Biochemist: The target is a MobA-like NTP transferase domain-containing protein from Spirochaetota: MMIQTVLLAAGSSSRMGEVKPLLPYQGESLVIHALKAALQASFRVVVVTGFYAERIEEVLKPYRETYAGHLSIIRNPHPEAGQFSSTLCGVRALDPDQTFAITMADLPLVTAGHYTRLVQALAGYEAVRPFCNQVPGHPVLCAAALRPIVLGLPDTATMRELLAGRKVCNLEDDDPAWTTDIDTPEAYQRLIRFSQSTDRPSHPC

The starting nanobody, numbered sequentially along its chain, is: QLQLVESGGGLVQAGGSMRLSCAASRNIVGLLMGWHRQAPGKQRELVAKIRESMTYYADSVKGRFTISRDNTKNTVYLQMNSLKVEDTAVYYCAAIDFLEFKSYWGQGTQVTVSS

Co-folded model of the target and the binder:
């Protein structure tokens, strides 16, 4: 099943002193790794930019032209309202009546195979959320019926609030890719050490 | 390293039908295949795309155009029905390979719809 994906690249990066989606990994920015996985898994990808929109959109410019009709890049004018305001911007831009994923630009280890696992787990549920060591991860896969529900929530909502009371498959897995977001210099150094391997990280979360 | 060759264009009267073909030089399984068009003085626009069983159509062609493919012939088709003068354009076949993250374009075929 081909899906749509919202790739969130709208956050601030103040803890690292750098623009996190633009940090290099294996010769490409983190956002490009996340984008490539989403493009491989999705019929359409919507990237949402915000705090560092100009810099991120510049890095994405070659991809916007190359993948016209498959990739959209939109800017959240009010990223200060929180991450869910960016989720709303992205979900609003999706085609209705299709399964969709919500993911983040700072998860460079998520692959098209991870998306496949989420799709396989969706049957009979409204959403699939991955977990590693009981820590919730991304992407979160949503059945098409959730789109109007998301759009009815305020800018200040959370993924937890969206999923509360919904029939959610919690996909427990020991693959750290689901939860390996790059938010500290130490996390980035661990990522760089893994890049000296030909395989995906096998360590539990 | 993927070559795309369009055929089937030409002159047609408004209300008529036409089928475009796009022959690929290698296997198209797994590729995103699409048709774009460029009318004189306008920017190139996406008309239709197909990947696996999923299709997309621009609003201006919905219900009139159908994209399909034959993987055994490495060929993509655009069936165009109920043609209008505003459908006059050069039509380009395009492919995206998401393993290499590279796009490929044909040289285009002219479609002219006369009133």
């Amino acid at each position: 099943m081909m899906i749509q994906t919202v790739l969130l690249a709208a956050g601030s990066s103040s803890r690292m002193g750098e623009v996190k989606p633009l940090l290099p990994y294996q010769g490409e920015s983190l956002v490009i790794h996340a984008l490539k996985a989403a493009l491989q898994a999705s019929f359409r990808v919507v990237v949402v930019t915000g705090f560092y929109a100009e810099r991120i959109e510049e890095v994405l410019k070659p991809y916007r032209e190359t993948y016209a009709g498959h990739l959209s890049i939109i800017r959240n004018p009010h990223p200060e309202a929180g991450q869910f305001s960016s989720t709303l911007c992205g979900v609003r831009a999706l085609d209705p009546d299709q399964t969709f994923a919500i993911t983040m630009a700072d998860l460079p280890l998520v692959t098209a195979g991870h998306y496949t696992r989420l799709v396989q787990a969706l049957a009979g549920y409204e959403a699939v959320r991955p977990f590693c060591n009981q820590v919730p991860g991304h992407p979160v896969l949503c059945a098409a019926a959730l789109r109007p529900i998301v759009l009815g929530l305020p800018d200040t909502a959370t993924m937890r609030e969206l999923l509360a009371g919904r029939k959610v498959c919690n996909l427990e897995d020991d693959d750290p890719a689901w939860t390996t977001d790059i938010d500290t210099p130490e996390a980035y150094q661990r990522l760089i050490r893994f890049s000296q391997s030909t395989d995906r990280p096998s360590h539990p979360c | 390293q993927l070559q795309l060759v369009e055929s089937g264009g030409g002159l047609v009267q408004a209300g008529g039908s036409m089928r475009l073909s796009c022959a690929a030089s290698r296997n198209i399984v797994g590729l995103l295949m699409g048709w774009h068009r460029q009318a004189p003085g306008k920017q190139r626009e996406l008309v239709a795309k197909i990947r696996e069983s999923m299709t997309y159509y621009a609003d201006s062609v919905k219900g009139r155009f159908t994209i399909s493919r034959d993987n055994t012939k490495n060929t993509v088709y655009l069936q165009m029905n109920s043609l209008k003068v505003e459908d006059t354009a050069v039509y380009y076949c395009a492919a995206i390979d998401f393993l290499e993250f590279k796009s490929y374009w044909g040289q285009g075929t002219q479609v002219t719809v006369s009133s």

Structural biologist: Every structure and binding change here is computed rather than measured.

Biochemist: Would you expect Phe101→His to loosen this binder's hold on the target?

Structural biologist: No, the predicted hold tightens, making this the running best. In CDR3, phenylalanine lies against the target's helical residues Lys36, Leu39, Gln40 and Tyr67. Histidine keeps Lys36 and Tyr67, and its polar ring can hydrogen-bond to Tyr67, where phenylalanine uses its backbone. That may explain the gain.

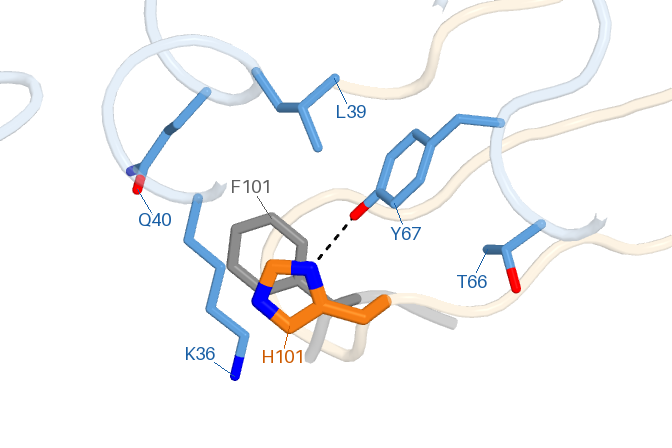
Phe101→His, with the old side chain gray, the new one orange, and target residues including Lys36 and Tyr67 blue. Only one of the repeated predictions is pictured each time, with dashes for its possible hydrogen bonds; the description keeps to bonds found in a majority of the models.

Biochemist: Does Arg51→Lys + Ser103→Thr leave binding intact?

Structural biologist: No, predicted binding is greatly impaired. Arg51, in CDR2, hydrogen-bonds to the target backbone at Leu39, Gln40 and Ser42. Lysine keeps the charge and the contacts with target Met2 and Phe43, but loses those bonds. In CDR3, Thr103 gains a bond to target Thr66's backbone. Neither mutation is isolated.

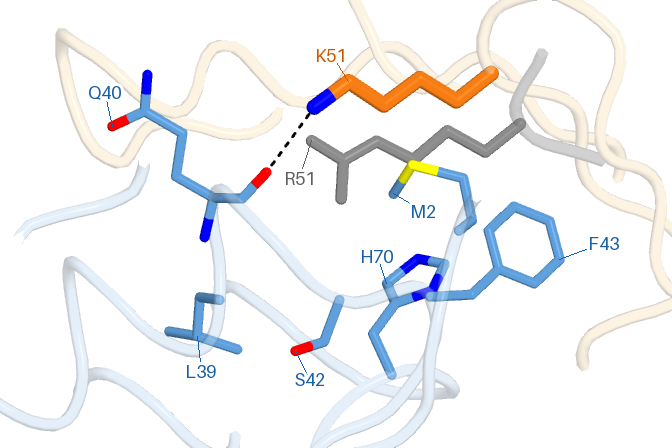
Arg51→Lys beside target Leu39, Gln40, Ser42 and Phe43.

Biochemist: Describe the change in predicted affinity resulting from Arg51→His.

Structural biologist: Predicted affinity falls. Histidine still touches target Met2 and Phe43, but the backbone bonds disappear, apparently with nothing to compensate.

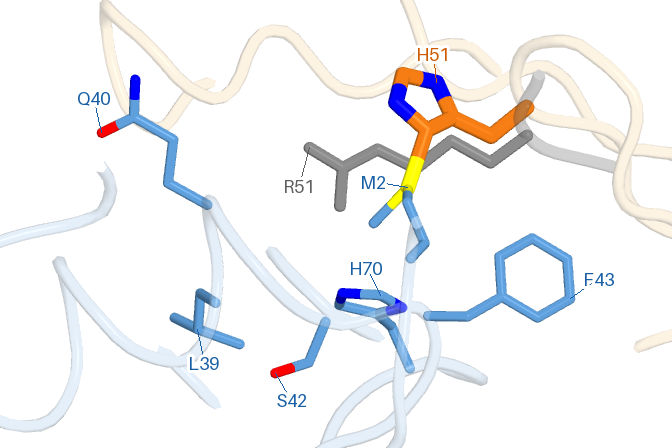
Arg51→His beside target Met2, Gln40 and Phe43.

Biochemist: Would you expect Glu52→Met + Thr55→Phe to loosen the hold?

Structural biologist: Yes, the modelled hold loosens. Both CDR2 positions are peripheral: 52 loses a faint contact with target Met2, and 55 only grazes target Phe43 before and after. These contacts don't explain the decline.

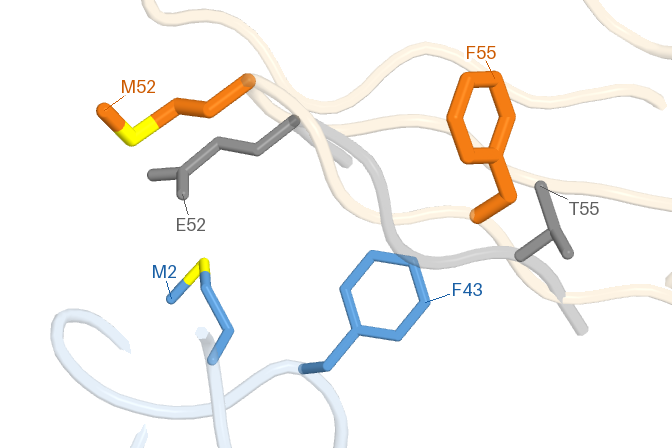
Glu52→Met + Thr55→Phe with target Met2 and Phe43.

Biochemist: Does Leu32→Asn preserve binding?

Structural biologist: No, predicted binding suffers badly. This CDR1 leucine rests against target His70, which asparagine hardly reaches. Binder Lys49 picks up contact with His70, but Arg51 loses its bonds to target Leu39 and Ser42. Leucine's packing may help seat the neighbouring loop.

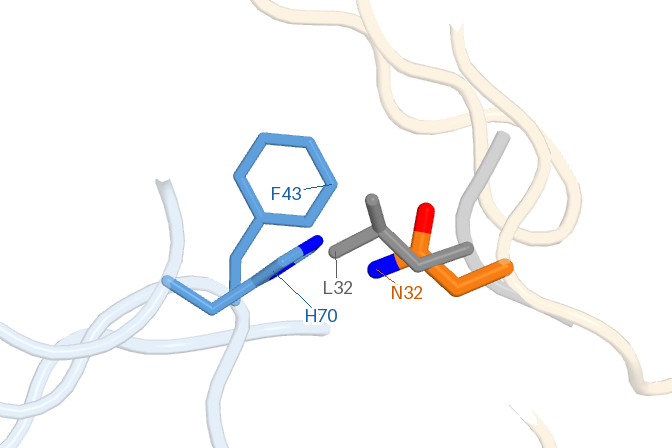
Leu32→Asn near target Phe43 and His70.

Biochemist: How does predicted affinity respond to Arg51→Val?

Structural biologist: It falls steeply. Valine retains only target Met2, and is probably too short to reach either Phe43 or the backbone that arginine engages.

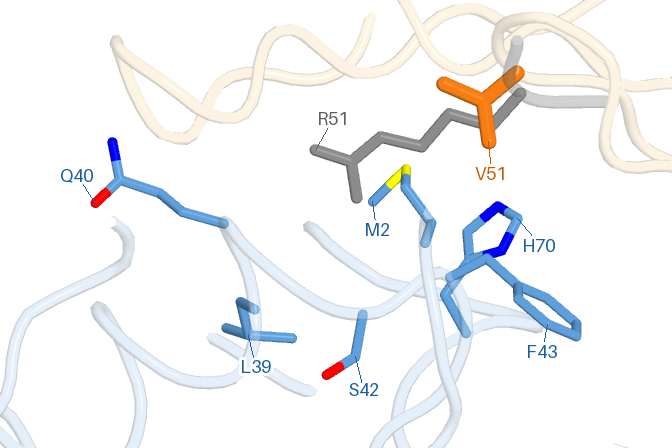
Arg51→Val with target Met2, Ser42 and Phe43.

Biochemist: Would Tyr56→Phe + Phe98→Trp loosen the hold?

Structural biologist: Yes, the predicted hold is far looser. Position 56 in CDR2 keeps target Phe43. In CDR3, Phe98 nestles among target Leu39, Gln40, Tyr67 and His70, whereas tryptophan meets only Tyr67. The larger ring may fit poorly, though losing the hydroxyl at 56 could contribute.

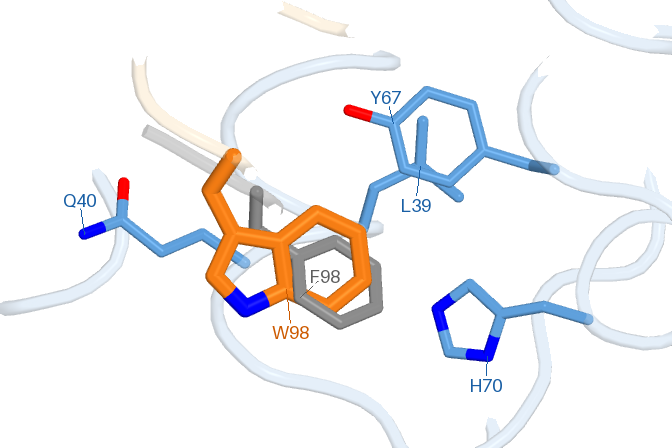
Phe98→Trp with target Leu39, Gln40, Tyr67 and His70.

Biochemist: Does Arg51→Leu + Lys102→Tyr leave binding intact?

Structural biologist: No, predicted binding is much worse. The mutant cannot be placed reliably on the target, so its contacts are unknown. Leucine's side chain cannot supply arginine's hydrogen bonds, and the original Lys102 in CDR3 merely brushes target Thr66, but either mutation could be responsible.

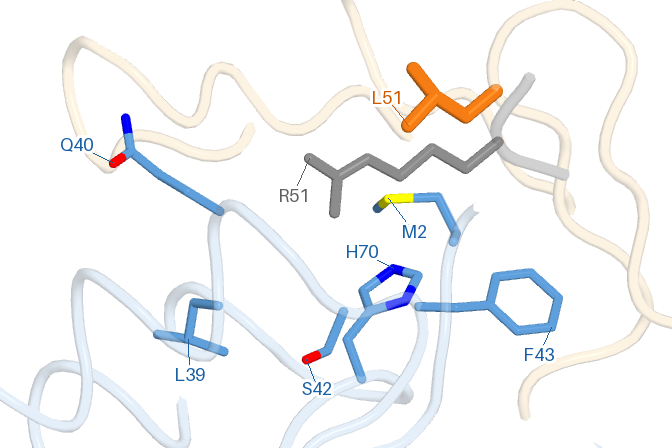
Arg51→Leu with target Met2, Gln40 and Phe43.

Biochemist: Describe what Leu32→Glu + Met54→Arg does to predicted affinity.

Structural biologist: It holds about steady, so Phe101→His alone remains the running best. Glu32 keeps contact with target His70 and adds a hydrogen bond to it. In CDR2, Arg54 retains target Met2 and Phe43 while bonding to Met2's backbone and to target Gln98. However, binder Arg51 loses its bond to target Leu39, and binder Phe98 leaves target Gln40. Gains and losses may cancel.

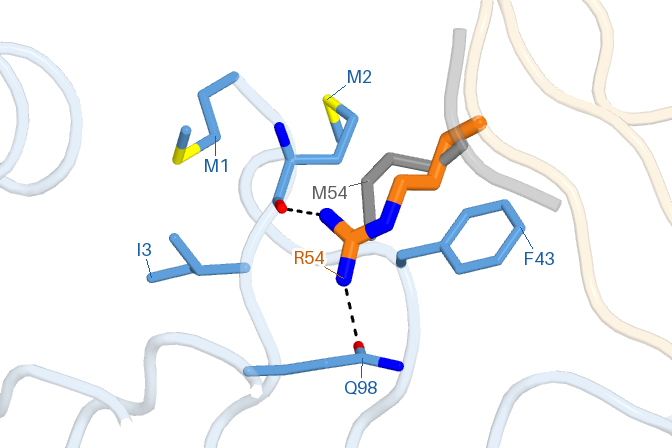
Met54→Arg beside target Met2, Phe43 and Gln98.

Biochemist: Would you expect Phe98→Pro + Leu99→Tyr to loosen the hold?

Structural biologist: No, the computed hold tightens, and both mutations join the running best. Proline keeps only target Gln40 among phenylalanine's partners, while Tyr99 firms up leucine's marginal contact with that same residue. Binder His101 also gains target Tyr63. Proline may stiffen CDR3 in a useful shape, but its effect can't be separated from tyrosine's.

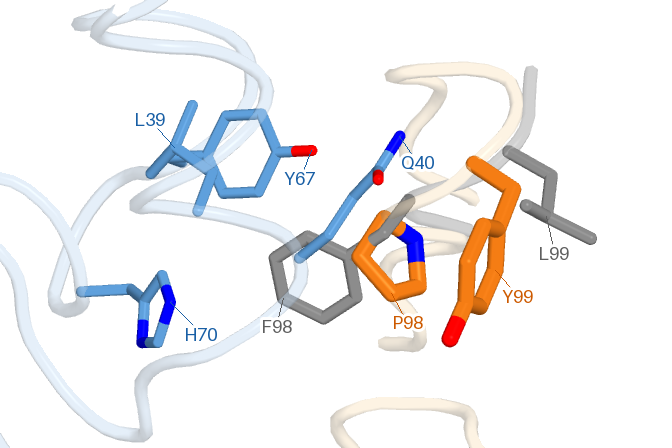
Phe98→Pro + Leu99→Tyr with target Leu39, Gln40, Tyr67 and His70.

Biochemist: Does Lys49→Ile + Arg51→Gln leave binding intact?

Structural biologist: No, modelled binding is severely impaired. Lys49 in CDR2 hydrogen-bonds to target His70 and the backbone of Phe43 and Gly69; isoleucine offers only nonpolar contact with Phe43 and His70. Gln51 just skims target Met2, and binder Glu52 loses it. Stripping polar anchors from both positions plausibly explains the drop.

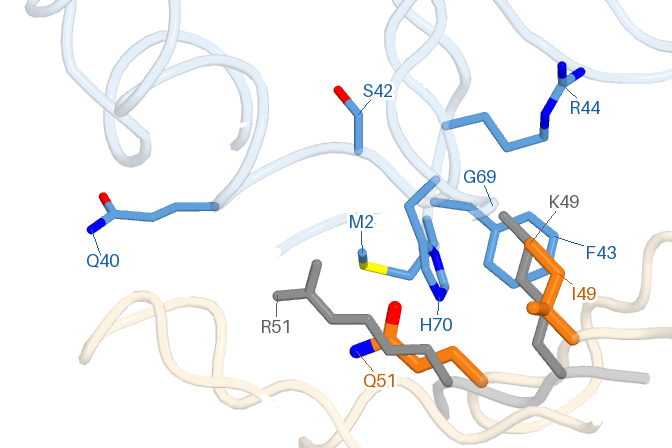
Lys49→Ile + Arg51→Gln with target Met2, Phe43, Gly69 and His70.

Biochemist: What happens to predicted affinity with Arg51→Met + Tyr56→Ala?

Structural biologist: It falls. Methionine preserves contact with target Met2 and Phe43 without arginine's backbone bonds, and binder Glu52 again loses Met2. Ala56 still touches Phe43, though with less surface to offer. Either mutation could matter.

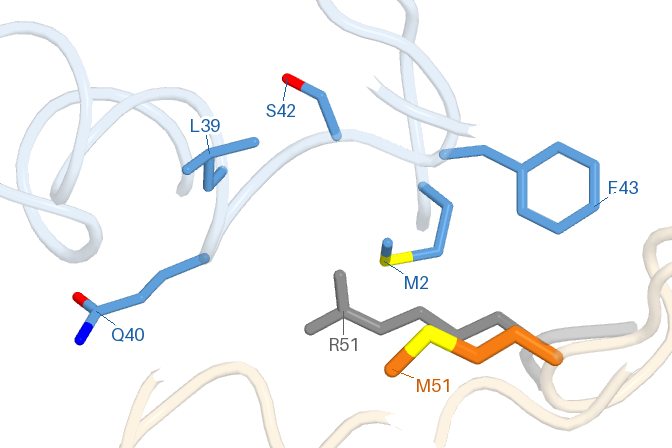
Arg51→Met beside target Met2, Ser42 and Phe43.

Biochemist: Would you expect Arg51→Tyr + Tyr99→Gln to loosen the hold?

Structural biologist: No, the predicted hold tightens, and this becomes the running best. Tyr51 gives up the backbone bonds but lies against target Met2 and Phe43, while Gln99 trades packing for a hydrogen bond to target Gln40. Binder Pro98 adds a backbone bond to Gln40, His101 reaches Gln40, and Leu32 reaches Met2, although Glu52 loses Met2 and Met54 loses target Gln98. Aromatic packing and the network around Gln40 may together outweigh arginine's bonds.

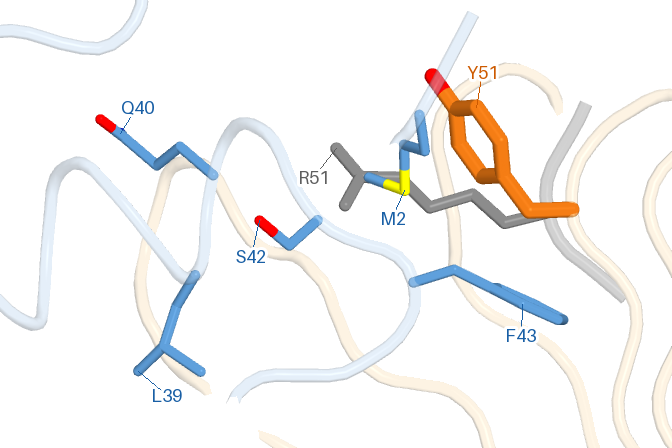
Arg51→Tyr beside target Met2, Gln40 and Phe43.

Biochemist: Does Ile50→Met + His101→Pro preserve binding?

Structural biologist: No, predicted binding is far weaker, and the pose shifts. Pro101 loses target Lys36, Gln40 and Tyr67, sitting against Pro62 and Tyr63 with a backbone bond to Thr66. Position 50 in CDR2 stays marginal. Some contacts form elsewhere, but binder Leu32 leaves target Met2, Phe43 and His70. Losing histidine may unseat the binder, though Met50 could contribute.

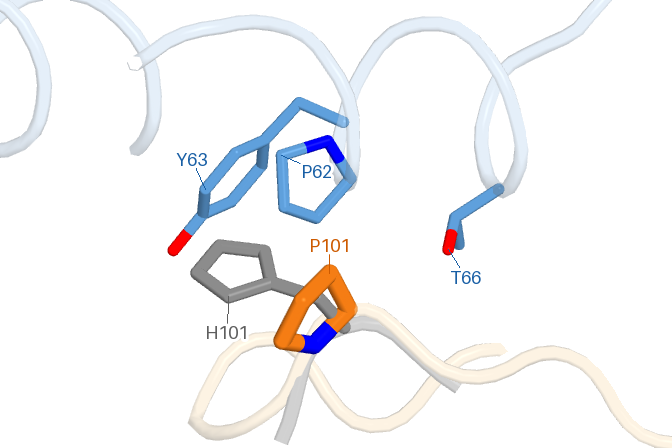
His101→Pro near target Pro62, Tyr63 and Thr66, with the old binder laid onto the new pose.

Biochemist: Describe the change in predicted affinity from His101→Met.

Structural biologist: It falls sharply, and no dependable pose emerges to show new contacts. Methionine lacks both histidine's ring and its capacity to hydrogen-bond well with target Tyr67, suggesting that those features matter.

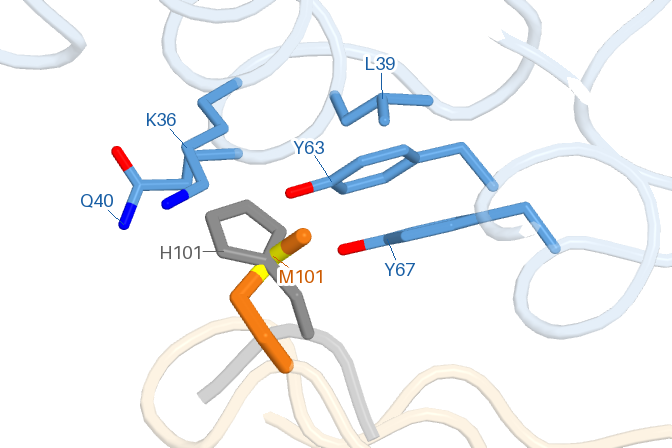
His101→Met laid onto the earlier design's pose, with target Lys36, Gln40, Tyr63 and Tyr67.

Biochemist: Would Tyr51→Ala + Tyr56→Arg loosen the hold?

Structural biologist: Yes, it is predicted to loosen. Ala51 keeps target Phe43 but loses Met2, and binder Leu32 loses both. Arg56 retains target Phe43 and Asp95, forming a salt bridge with the latter, but approaches the target's positively charged Arg44. Repulsion and lost packing may outweigh the bridge.

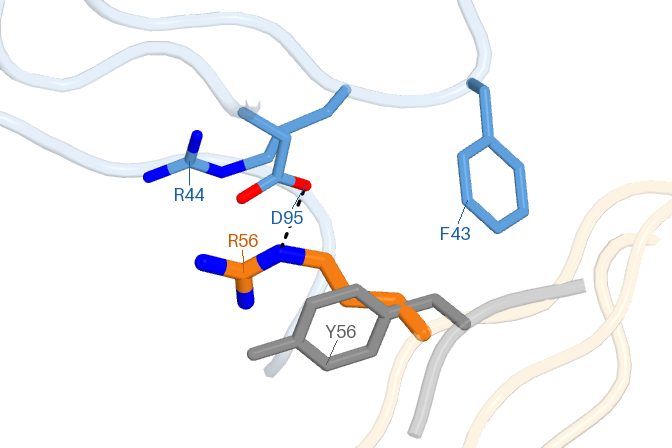
Tyr56→Arg beside target Phe43, Arg44 and Asp95.

Biochemist: Which design is best overall?

Structural biologist: The one carrying Arg51→Tyr + Phe98→Pro + Leu99→Gln + Phe101→His. Its predicted binding is far better than the starting design's, and its interface is modelled with confidence: QLQLVESGGGLVQAGGSMRLSCAASRNIVGLLMGWHRQAPGKQRELVAKIYESMTYYADSVKGRFTISRDNTKNTVYLQMNSLKVEDTAVYYCAAIDPQEHKSYWGQGTQVTVSS

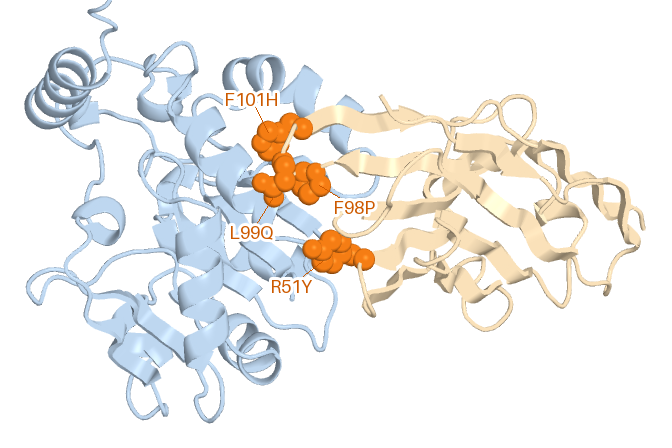
The final complex, with the target pale blue, the binder pale orange, and side chains that differ from the start as orange spheres.

Biochemist: What does this target want from a binder?

Structural biologist: The predictions favor hydrophobic and aromatic cover over target loop residues Met2 and Phe43, supplied by binder Leu32, Tyr51, Met54 and Tyr56, with Lys49 donating hydrogen bonds to the nearby target backbone. Position 51 suits arginine, with its backbone bonds, or tyrosine when accompanied by Gln99.

Along the target's helices, they favor polar groups in CDR3: the Pro98 backbone and Gln99 bonding to target Gln40, and His101 bonding to target Tyr67, against which binder Ile96 also rests.

They disfavor asparagine at 32, valine or histidine at 51, and methionine at 101. Tryptophan at 98, isoleucine at 49, proline at 101 and arginine at 56 also look risky, though each appears only alongside another mutation.